# A two-helix minibinder against a Marinimicrobium nucleotidyltransferase-like protein

The starting design is a 63-residue minibinder that lays two helices across a mostly helical patch of its target, a nucleotidyltransferase-like protein from Marinimicrobium. Every structure and binding outcome here is computed, not measured.

Target sequence: MTNNDLDRLSAHLANRFPELEICALIGSRARGDAHPDSDWDFAIQWVKAPNDTWSTLTQTETLRLDLANWLSVPAEAIDLVELPTAGLAMRAAVAEEGLPLITRLPWFHFLSRTWRDLEEHYWNDVYAA

Starting binder: MEELKKEYEEAAKAYRRALQLAKEVPPKSSPETKRLHRRIVEDARRYLDAIIEKMLEEARRQQ

A model of the two together, with the target as the first chain:
């Protein structure tokens, strides 16, 4: 996928999903080592919704189908990682390798929180008695 | 806002470089050397945090 393709996808997502506050391409497609059959992995975060699990599931399913259509792939080829429930290792991979498609303030908050957590983990290992 | 985002991206590269260099410090290095590398990393992170604060203030002005 070219940089021009990424810019067009970014514009599409921002227009269609105004409540999508983070979306980053991750995995082999972001690293540049994908083959044609590789999945499309995205890390996502929605604007915090009221306590309504069905609304969140609907948003994520709608996004998965929209991405599949835009990329002309089966829906099963789209993998979505929801950042609020992701572990530190996944957050680290997103922060290191992710290509952000939506770059509003929550993306930068996510990066800073992830750097802080990784740094604290490392200092605890290095300076443990 | 776009200038702040670019500033953050460049500062993040510097921060990651500093952290990588700190990870390459030999475990048997002096406590003073380890503290120096940690301070460099923490200073770089504080700079990133300052950019976040500027972004937050800019966003509030646009409300």
């Amino acid at each position: 996928m070219t940089n021009n393709d990424l810019d067009r996808l970014s514009a599409h997502l921002a227009n269609r999903f105004p409540e999508l506050e983070i979306c980053a391409l991750i995995g082999s497609r972001a690293r540049g080592d994908a083959h044609p059959d590789s999945d499309w992995d995205f890390a996502i975060q929605w604007v915090k919704a009221p306590n309504d699990t069905w609304s969140t599931l609907t948003q994520t399913e709608t996004l998965r189908l929209d991405l599949a259509n835009w990329l002309s792939v089966p829906a099963e080829a789209i993998d979505l990682v929801e950042l609020p429930t992701a572990g530190l290792a996944m957050r680290a991979a997103v922060a290191e390798e992710g290509l952000p498609l939506i770059t509003r303030l929550p993306w930068f908050h996510f990066l800073s929180r992830t750097w802080r957590d990784l740094e604290e983990h490392y200092w605890n290992d290095v300076y443990a008695a | 806002m776009e200038e702040l985002k670019k500033e953050y991206e460049e500062a993040a590269k510097a921060y990651r470089r500093a952290l990588q260099l700190a990870k390459e410090v030999p475990p048997k290095s002096s406590p003073e050397t380890k503290r120096l590398h940690r301070r460099i990393v923490e200073d770089a992170r504080r700079y990133l945090d300052a950019i976040i604060e500027k972004m937050l203030e800019e966003a509030r002005r646009q409300q």

Residues numbered above 90 belong to the target, and all others named here belong to the binder.

On helix 1, K5 and Y8 rest against the target's F108, while Y15 and R16 meet W115. Y15 also hydrogen-bonds to E119, and R16 forms a salt bridge with E96. Helix 2 runs back along the patch: R38 and V41 touch W123, R45 pairs with E119, and I52, M55 and L56 cover the hydrophobic L105 and F108.

Each candidate is made from, and compared with, the parent sequence, meaning the best design so far.

## R35→Y + R38→E + L56→K

What happens when helix 2 trades two arginines and a leucine for tyrosine, glutamate and lysine?

Result: Computed binding goes down sharply. No reliable complex emerges, so only the old contacts offer clues. R35 has no regular partner, but R38 lies against W123 and Y127, and L56 against L105. A charged lysine probably suits that leucine poorly.

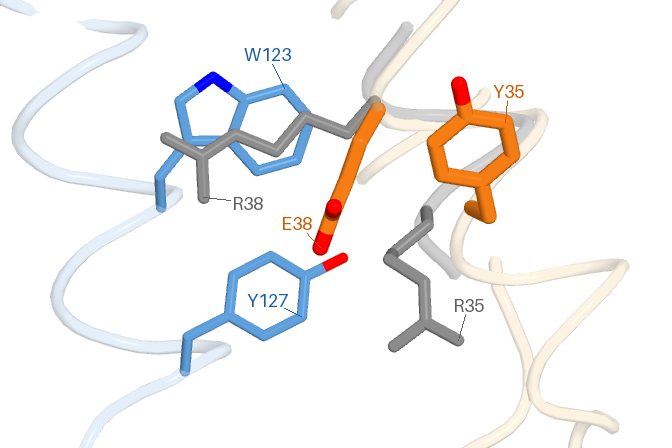
R38→E and R35→Y overlaid on the parent's pose near W123 and Y127, with old side chains gray, new ones orange and target residues blue. Here and below, any dashes link polar atoms that lie close in one sampled model; the text goes by what most predictions agree on, which may be fewer bonds.

## E42→Y + R45→Y + L48→E

How does the middle of helix 2 take two tyrosines and a glutamate?

Result: The changes are predicted to be very damaging, and the binder cannot be placed with confidence. Replacing E42 removes a like charge near E119, but replacing R45 removes a salt bridge to it. L48→E may also push a charge toward the W115 ring.

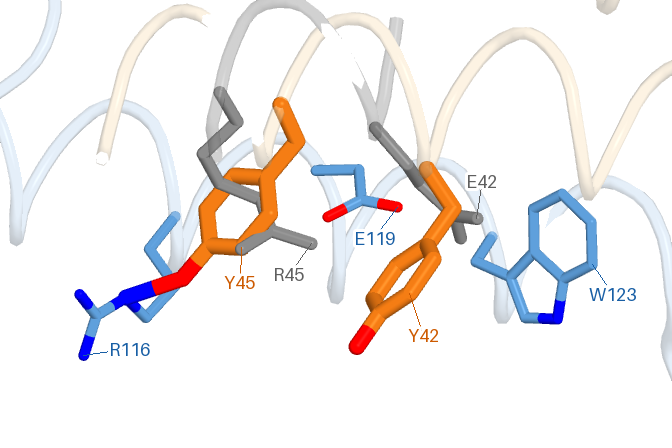
R45→Y and E42→Y with target R116, E119 and W123.

## K34→N + L48→V

What do two shorter side chains do to helix 2?

Result: They are expected to reduce affinity greatly. N34 loses K34's packing and backbone hydrogen bond with Y127, and V48 loses a light contact with W115. Hydrogen bonds from Y8 and R16 to the target's backbone also vanish, suggesting that the disturbance reaches helix 1.

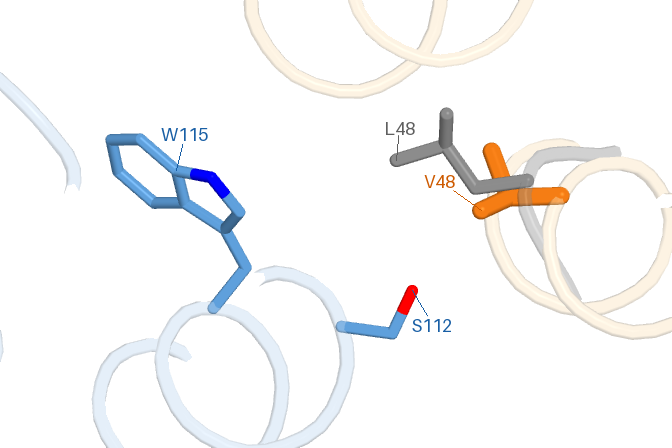
L48→V with target S112 and W115.

## K5→N + R38→T + I52→L

What follows from removing two positive charges and swapping isoleucine for leucine?

Result: Computed binding falls steeply, leaving no dependable pose. In the parent sequence, K5 hydrogen-bonds to the T103 backbone, K5 and I52 touch F108, and R38 covers W123 and Y127. Both ends of the interface may loosen together.

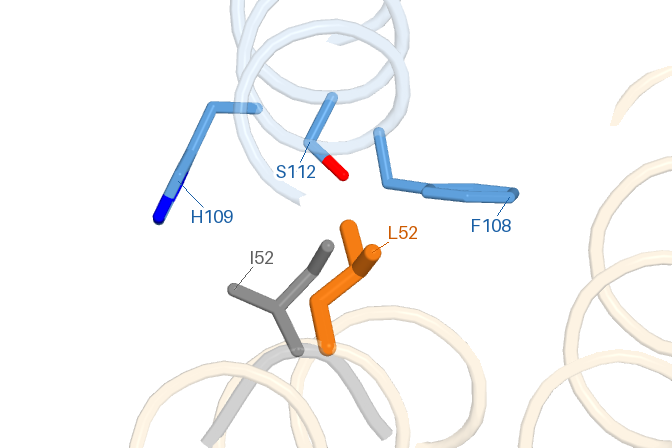
I52→L overlaid on the parent's pose, with target F108, H109 and S112.

## V41→A + E42→R + L56→Y

How do a trimmed valine, a reversed charge and a new ring combine?

Result: The combination is predicted to be very harmful. Y56 reaches F108 as well as L105, but A41 only grazes W123, where valine meets both W123 and E119. R42 finds no lasting partner. The binder shifts, taking K5 and Y8 off F108, and no single change can be blamed.

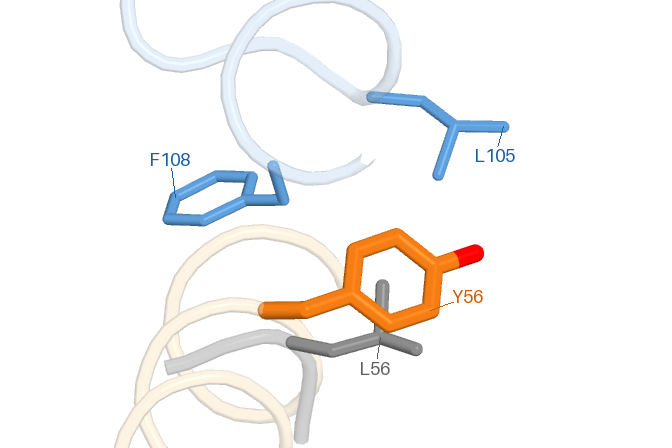
L56→Y with target L105 and F108, the old binder overlaid on the new pose.

## E9→K + R38→Q + R60→E

What comes of redistributing charge across both helices?

Result: Computed binding goes up, and this candidate becomes the parent sequence. K9 hydrogen-bonds to the E97 backbone, whereas E9 has no regular contact. Q38 only brushes Y127, and position 60 stays off the target.

The binder resettles: K5 and Y8 leave F108, Y8 bonds to the A95 backbone, and Y15 and L19 press against E119. The new seating may help, although the previous candidate shares some of these shifts and fares badly.

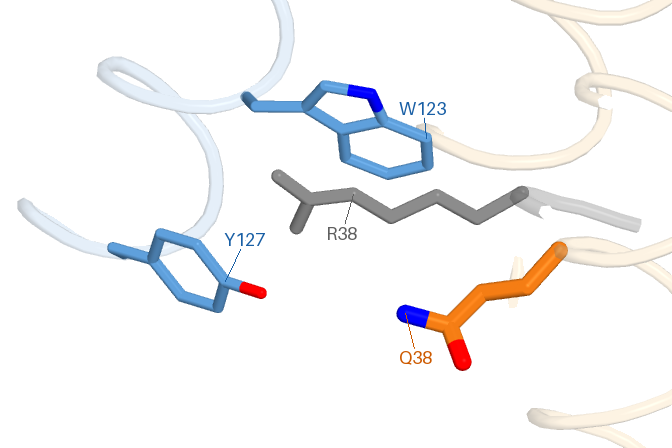
R38→Q with target W123 and Y127.

## A22→T + A59→Q

What happens when two interface alanines grow into polar residues?

Result: Affinity is expected to drop substantially. T22 keeps W123 and adds V126, while Q59 keeps T103 and F108 and adds a hydrogen bond to T103. These contacts do not explain the loss.

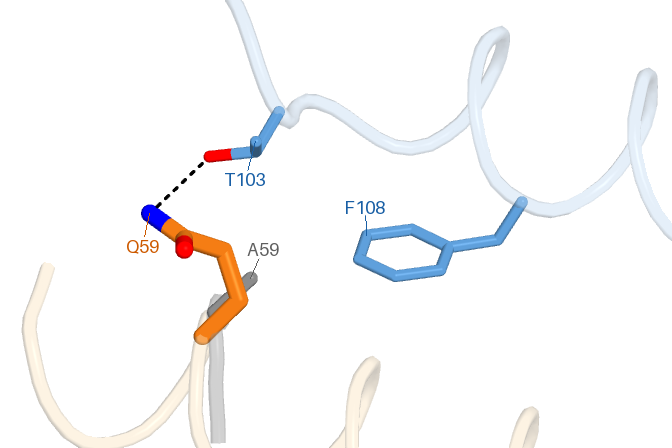
A59→Q with target T103 and F108.

## K13→R + L48→P + Q63→L

How does the binder respond to arginine in helix 1, proline in helix 2 and leucine at its tail?

Result: The set is predicted to be severely damaging, with no trustworthy pose. K13 and Q63 have only marginal contacts, whereas L48 now sits against W115. Proline is the likeliest cause, since it lacks the backbone NH that helical hydrogen bonding needs.

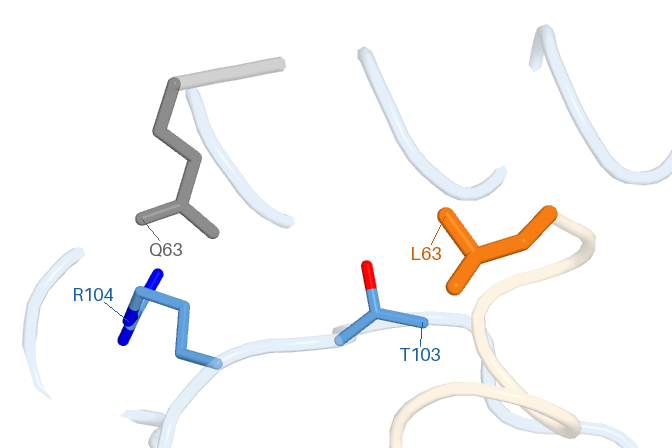
Q63→L overlaid on the parent's pose, with target T103 and R104.

## K23→R + Q38→E + L48→Y

What is the effect of a larger basic residue, a new acid and a tyrosine?

Result: Computed binding goes far down. E38 gains a hydrogen bond to Y127, and Y48 bonds to W115 and the L111 backbone. However, R23 lies against Y122 in place of lysine's salt bridge to D125, and R45 comes away from W115 and R116. The bulky Y48 may displace R45, one helical turn away.

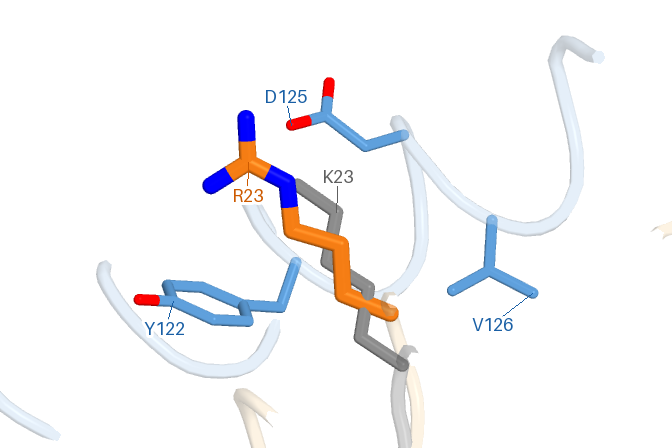
K23→R with target Y122, D125 and V126.

## Y15→F + R16→I

What happens when two neighbours on helix 1 become more hydrophobic?

Result: The pair is expected to enhance affinity, and both changes enter the parent sequence. F15 still lies against W115 and E119, without tyrosine's hydrogen bond. I16 gives up the E96 salt bridge but touches E96 and W115. Y8 gains packing with W115, and V41 with E119. A closer nonpolar fit around W115 plausibly outweighs the lost polar bonds, though neither change is tested alone.

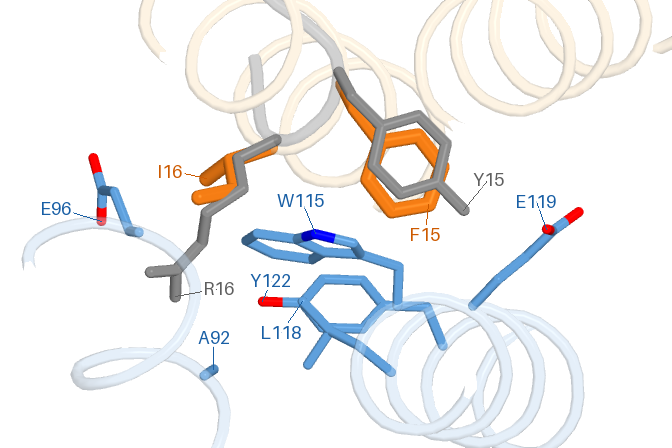
R16→I and Y15→F with target residues including E96, W115 and E119.

## Y8→Q + R17→Q + L48→V

How do two glutamines and a valine fare?

Result: They are predicted to be highly harmful. Y8 fits against L111 and W115 and hydrogen-bonds to W115 and the A95 backbone, while Q8 scarcely reaches any of them. Position 17 stays outside the interface and V48 retains W115, so losing the tyrosine probably matters most.

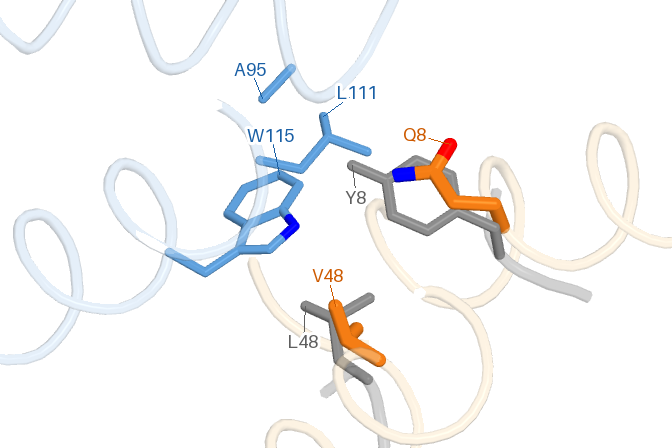
Y8→Q and L48→V with target A95, L111 and W115.

## F15→Y + Q20→Y + Q38→Y

What do three tyrosines do to the interface?

Result: Computed binding goes down. Each makes a hydrogen bond, Y15 to E119, Y20 to Y122 and Y38 to Y127. Yet packing is lost between Y8 and W115, K23 and Y122, and V41 and E119. The new bonds apparently fail to repay it, perhaps because water already satisfies these polar groups.

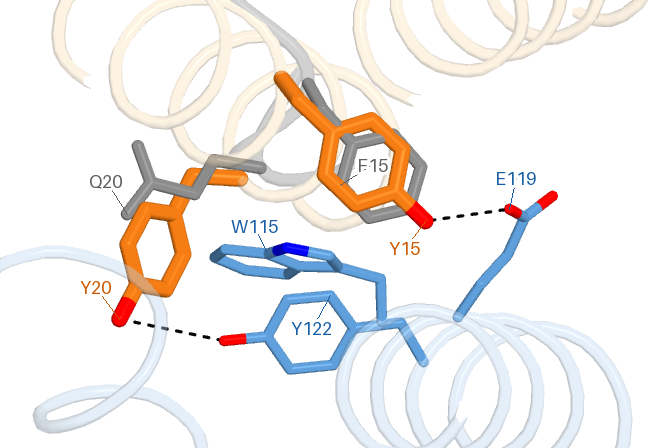
F15→Y and Q20→Y with target W115, E119 and Y122.

## I16→Q + L56→V

What follows when position 16 turns polar and position 56 shrinks?

Result: This candidate is expected to reduce affinity. Q16 stays against W115 but replaces isoleucine's packing against E96 with a hydrogen bond. V56 keeps L105 and F108. A preference for nonpolar bulk at position 16 would fit, although the smaller valine could also contribute.

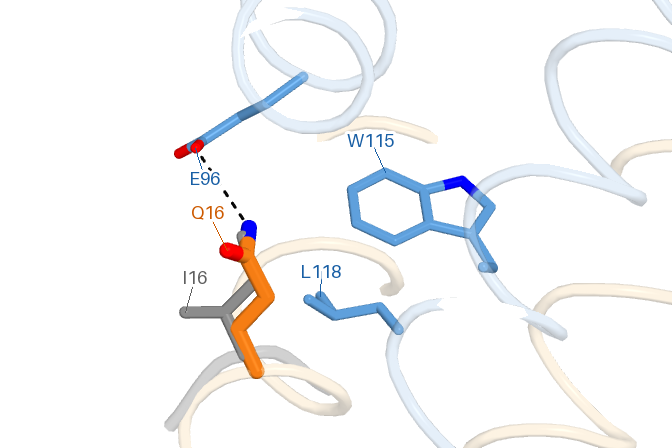
I16→Q with target E96, W115 and L118.

## R45→I + M55→W + L56→V

How does helix 2 take three hydrophobic replacements?

Result: A large fall in computed binding follows. I45 still touches W115 and R116 but cannot form arginine's salt bridge with E119. W55 adds L111 to its F108 contact, V56 keeps its partners, and D49 gains a salt bridge to R116. The missing E119 pairing is a plausible cause, though it is not isolated.

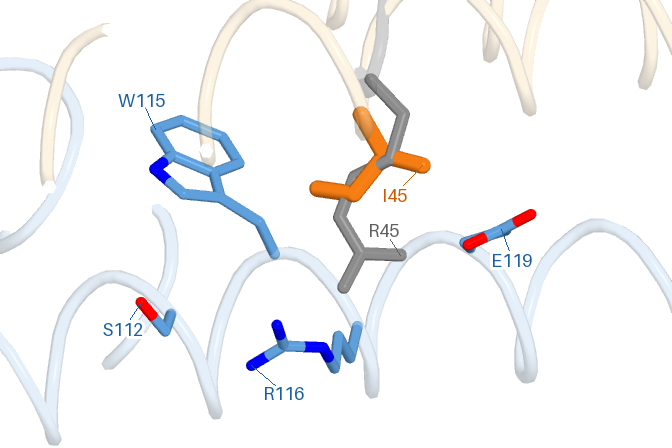
R45→I with target S112, W115, R116 and E119.

## Y8→F + F15→V

What happens when one aromatic residue loses its hydroxyl and another its ring?

Result: The changes are predicted to be strongly damaging, and no convincing complex forms. F8 cannot make the hydrogen bonds of a tyrosine hydroxyl, and V15 offers W115 and E119 much less surface. Either loss could unseat helix 1.

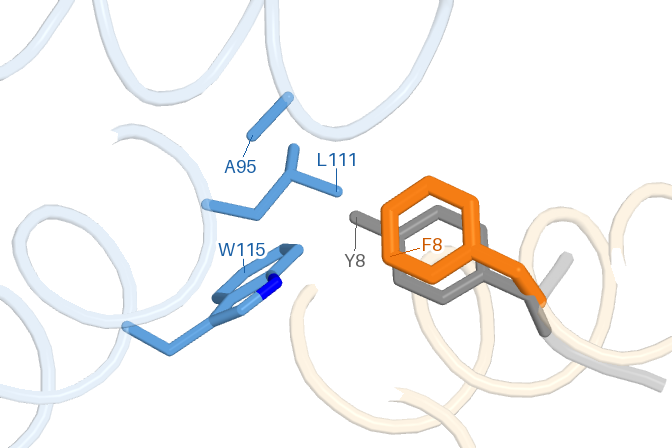
Y8→F with target A95, L111 and W115.

## V41→I + A59→V

What does a little more nonpolar bulk do on helix 2?

Result: It is predicted to be tolerated, with computed binding about level, and the parent sequence stays as it is. I41 adds Y122 to its contacts with E119 and W123, and V59 keeps F108. A22 moves from W123 to Y122, L19 leaves E119, and K23 loses its D125 salt bridge. Gains and losses seem to cancel.

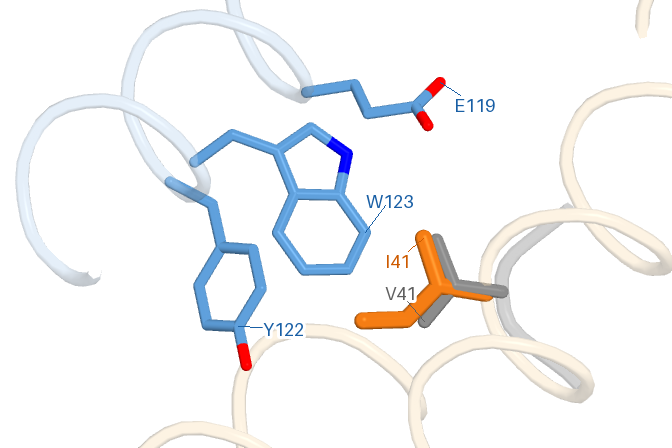
V41→I with target E119, Y122 and W123.

## Q20→N + M55→R

How do a shorter amide and a new arginine compare with the parent sequence?

Result: Together they are predicted to be harmful. N20 skims Y122 as glutamine does, and R55 still meets F108, though its charge may suit that hydrophobic spot less well than methionine. Elsewhere, A22 parts from W123 and K23 loses its salt bridge to D125.

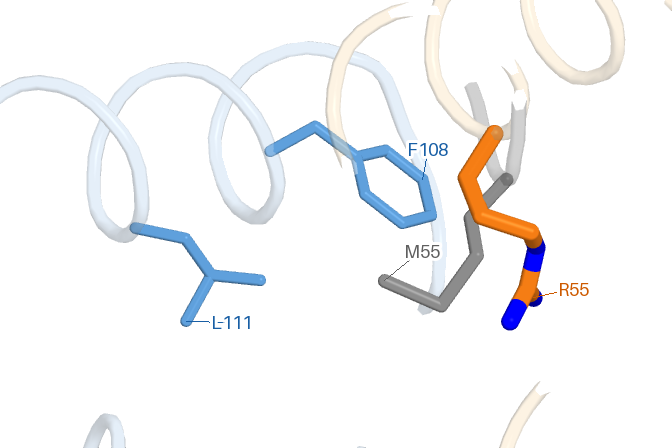
M55→R with target F108 and L111.

## E9→K + Y15→F + R16→I + R38→Q + R60→E

The best design overall carries E9→K + R38→Q + R60→E and the later Y15→F + R16→I. Its computed binding is far above that of the starting design, and its interface is predicted with confidence.

Final binder: MEELKKEYKEAAKAFIRALQLAKEVPPKSSPETKRLHQRIVEDARRYLDAIIEKMLEEAERQQ

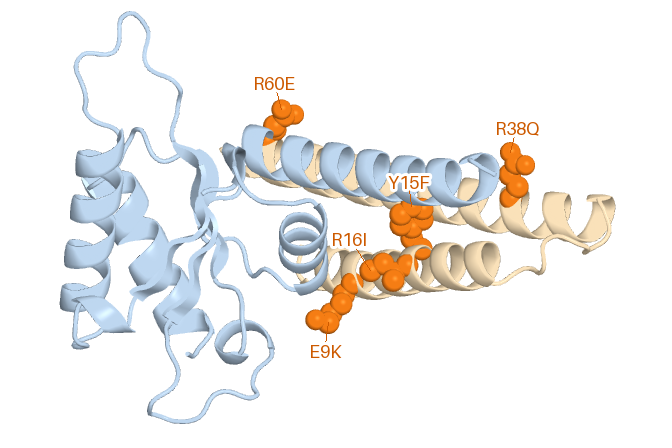
The whole final complex, with the target pale blue, the binder pale orange and side chains that differ from the start as orange spheres.

## What this target wants from a binder

The predictions favor a largely nonpolar enclosure for the target's W115, built from the binder's Y8, A12, F15, I16 and L48. Tyrosine at position 8 supplies both a ring and hydrogen bonds, while phenylalanine and isoleucine together suit positions 15 and 16. Arginine is favored at 45, where its long chain lies along W115 and R116 and its charge pairs with E119.

On one side of this core, the hydrophobic I52, M55, L56 and A59 cover the target's F108. On the other, L19, A22, K23, Q38 and V41 meet Y122 or W123, with small nonpolar residues favored at 22 and 59 and valine or isoleucine at 41.

Because the changes come in groups, the cautions are inferences. The predictions disfavor shrinking the aromatic residues at 8 and 15, removing the charge at 45, putting proline in helix 2, and placing charges at 48, 55 or 56. They also give little reward for extra hydrogen bonds that come at the expense of packing.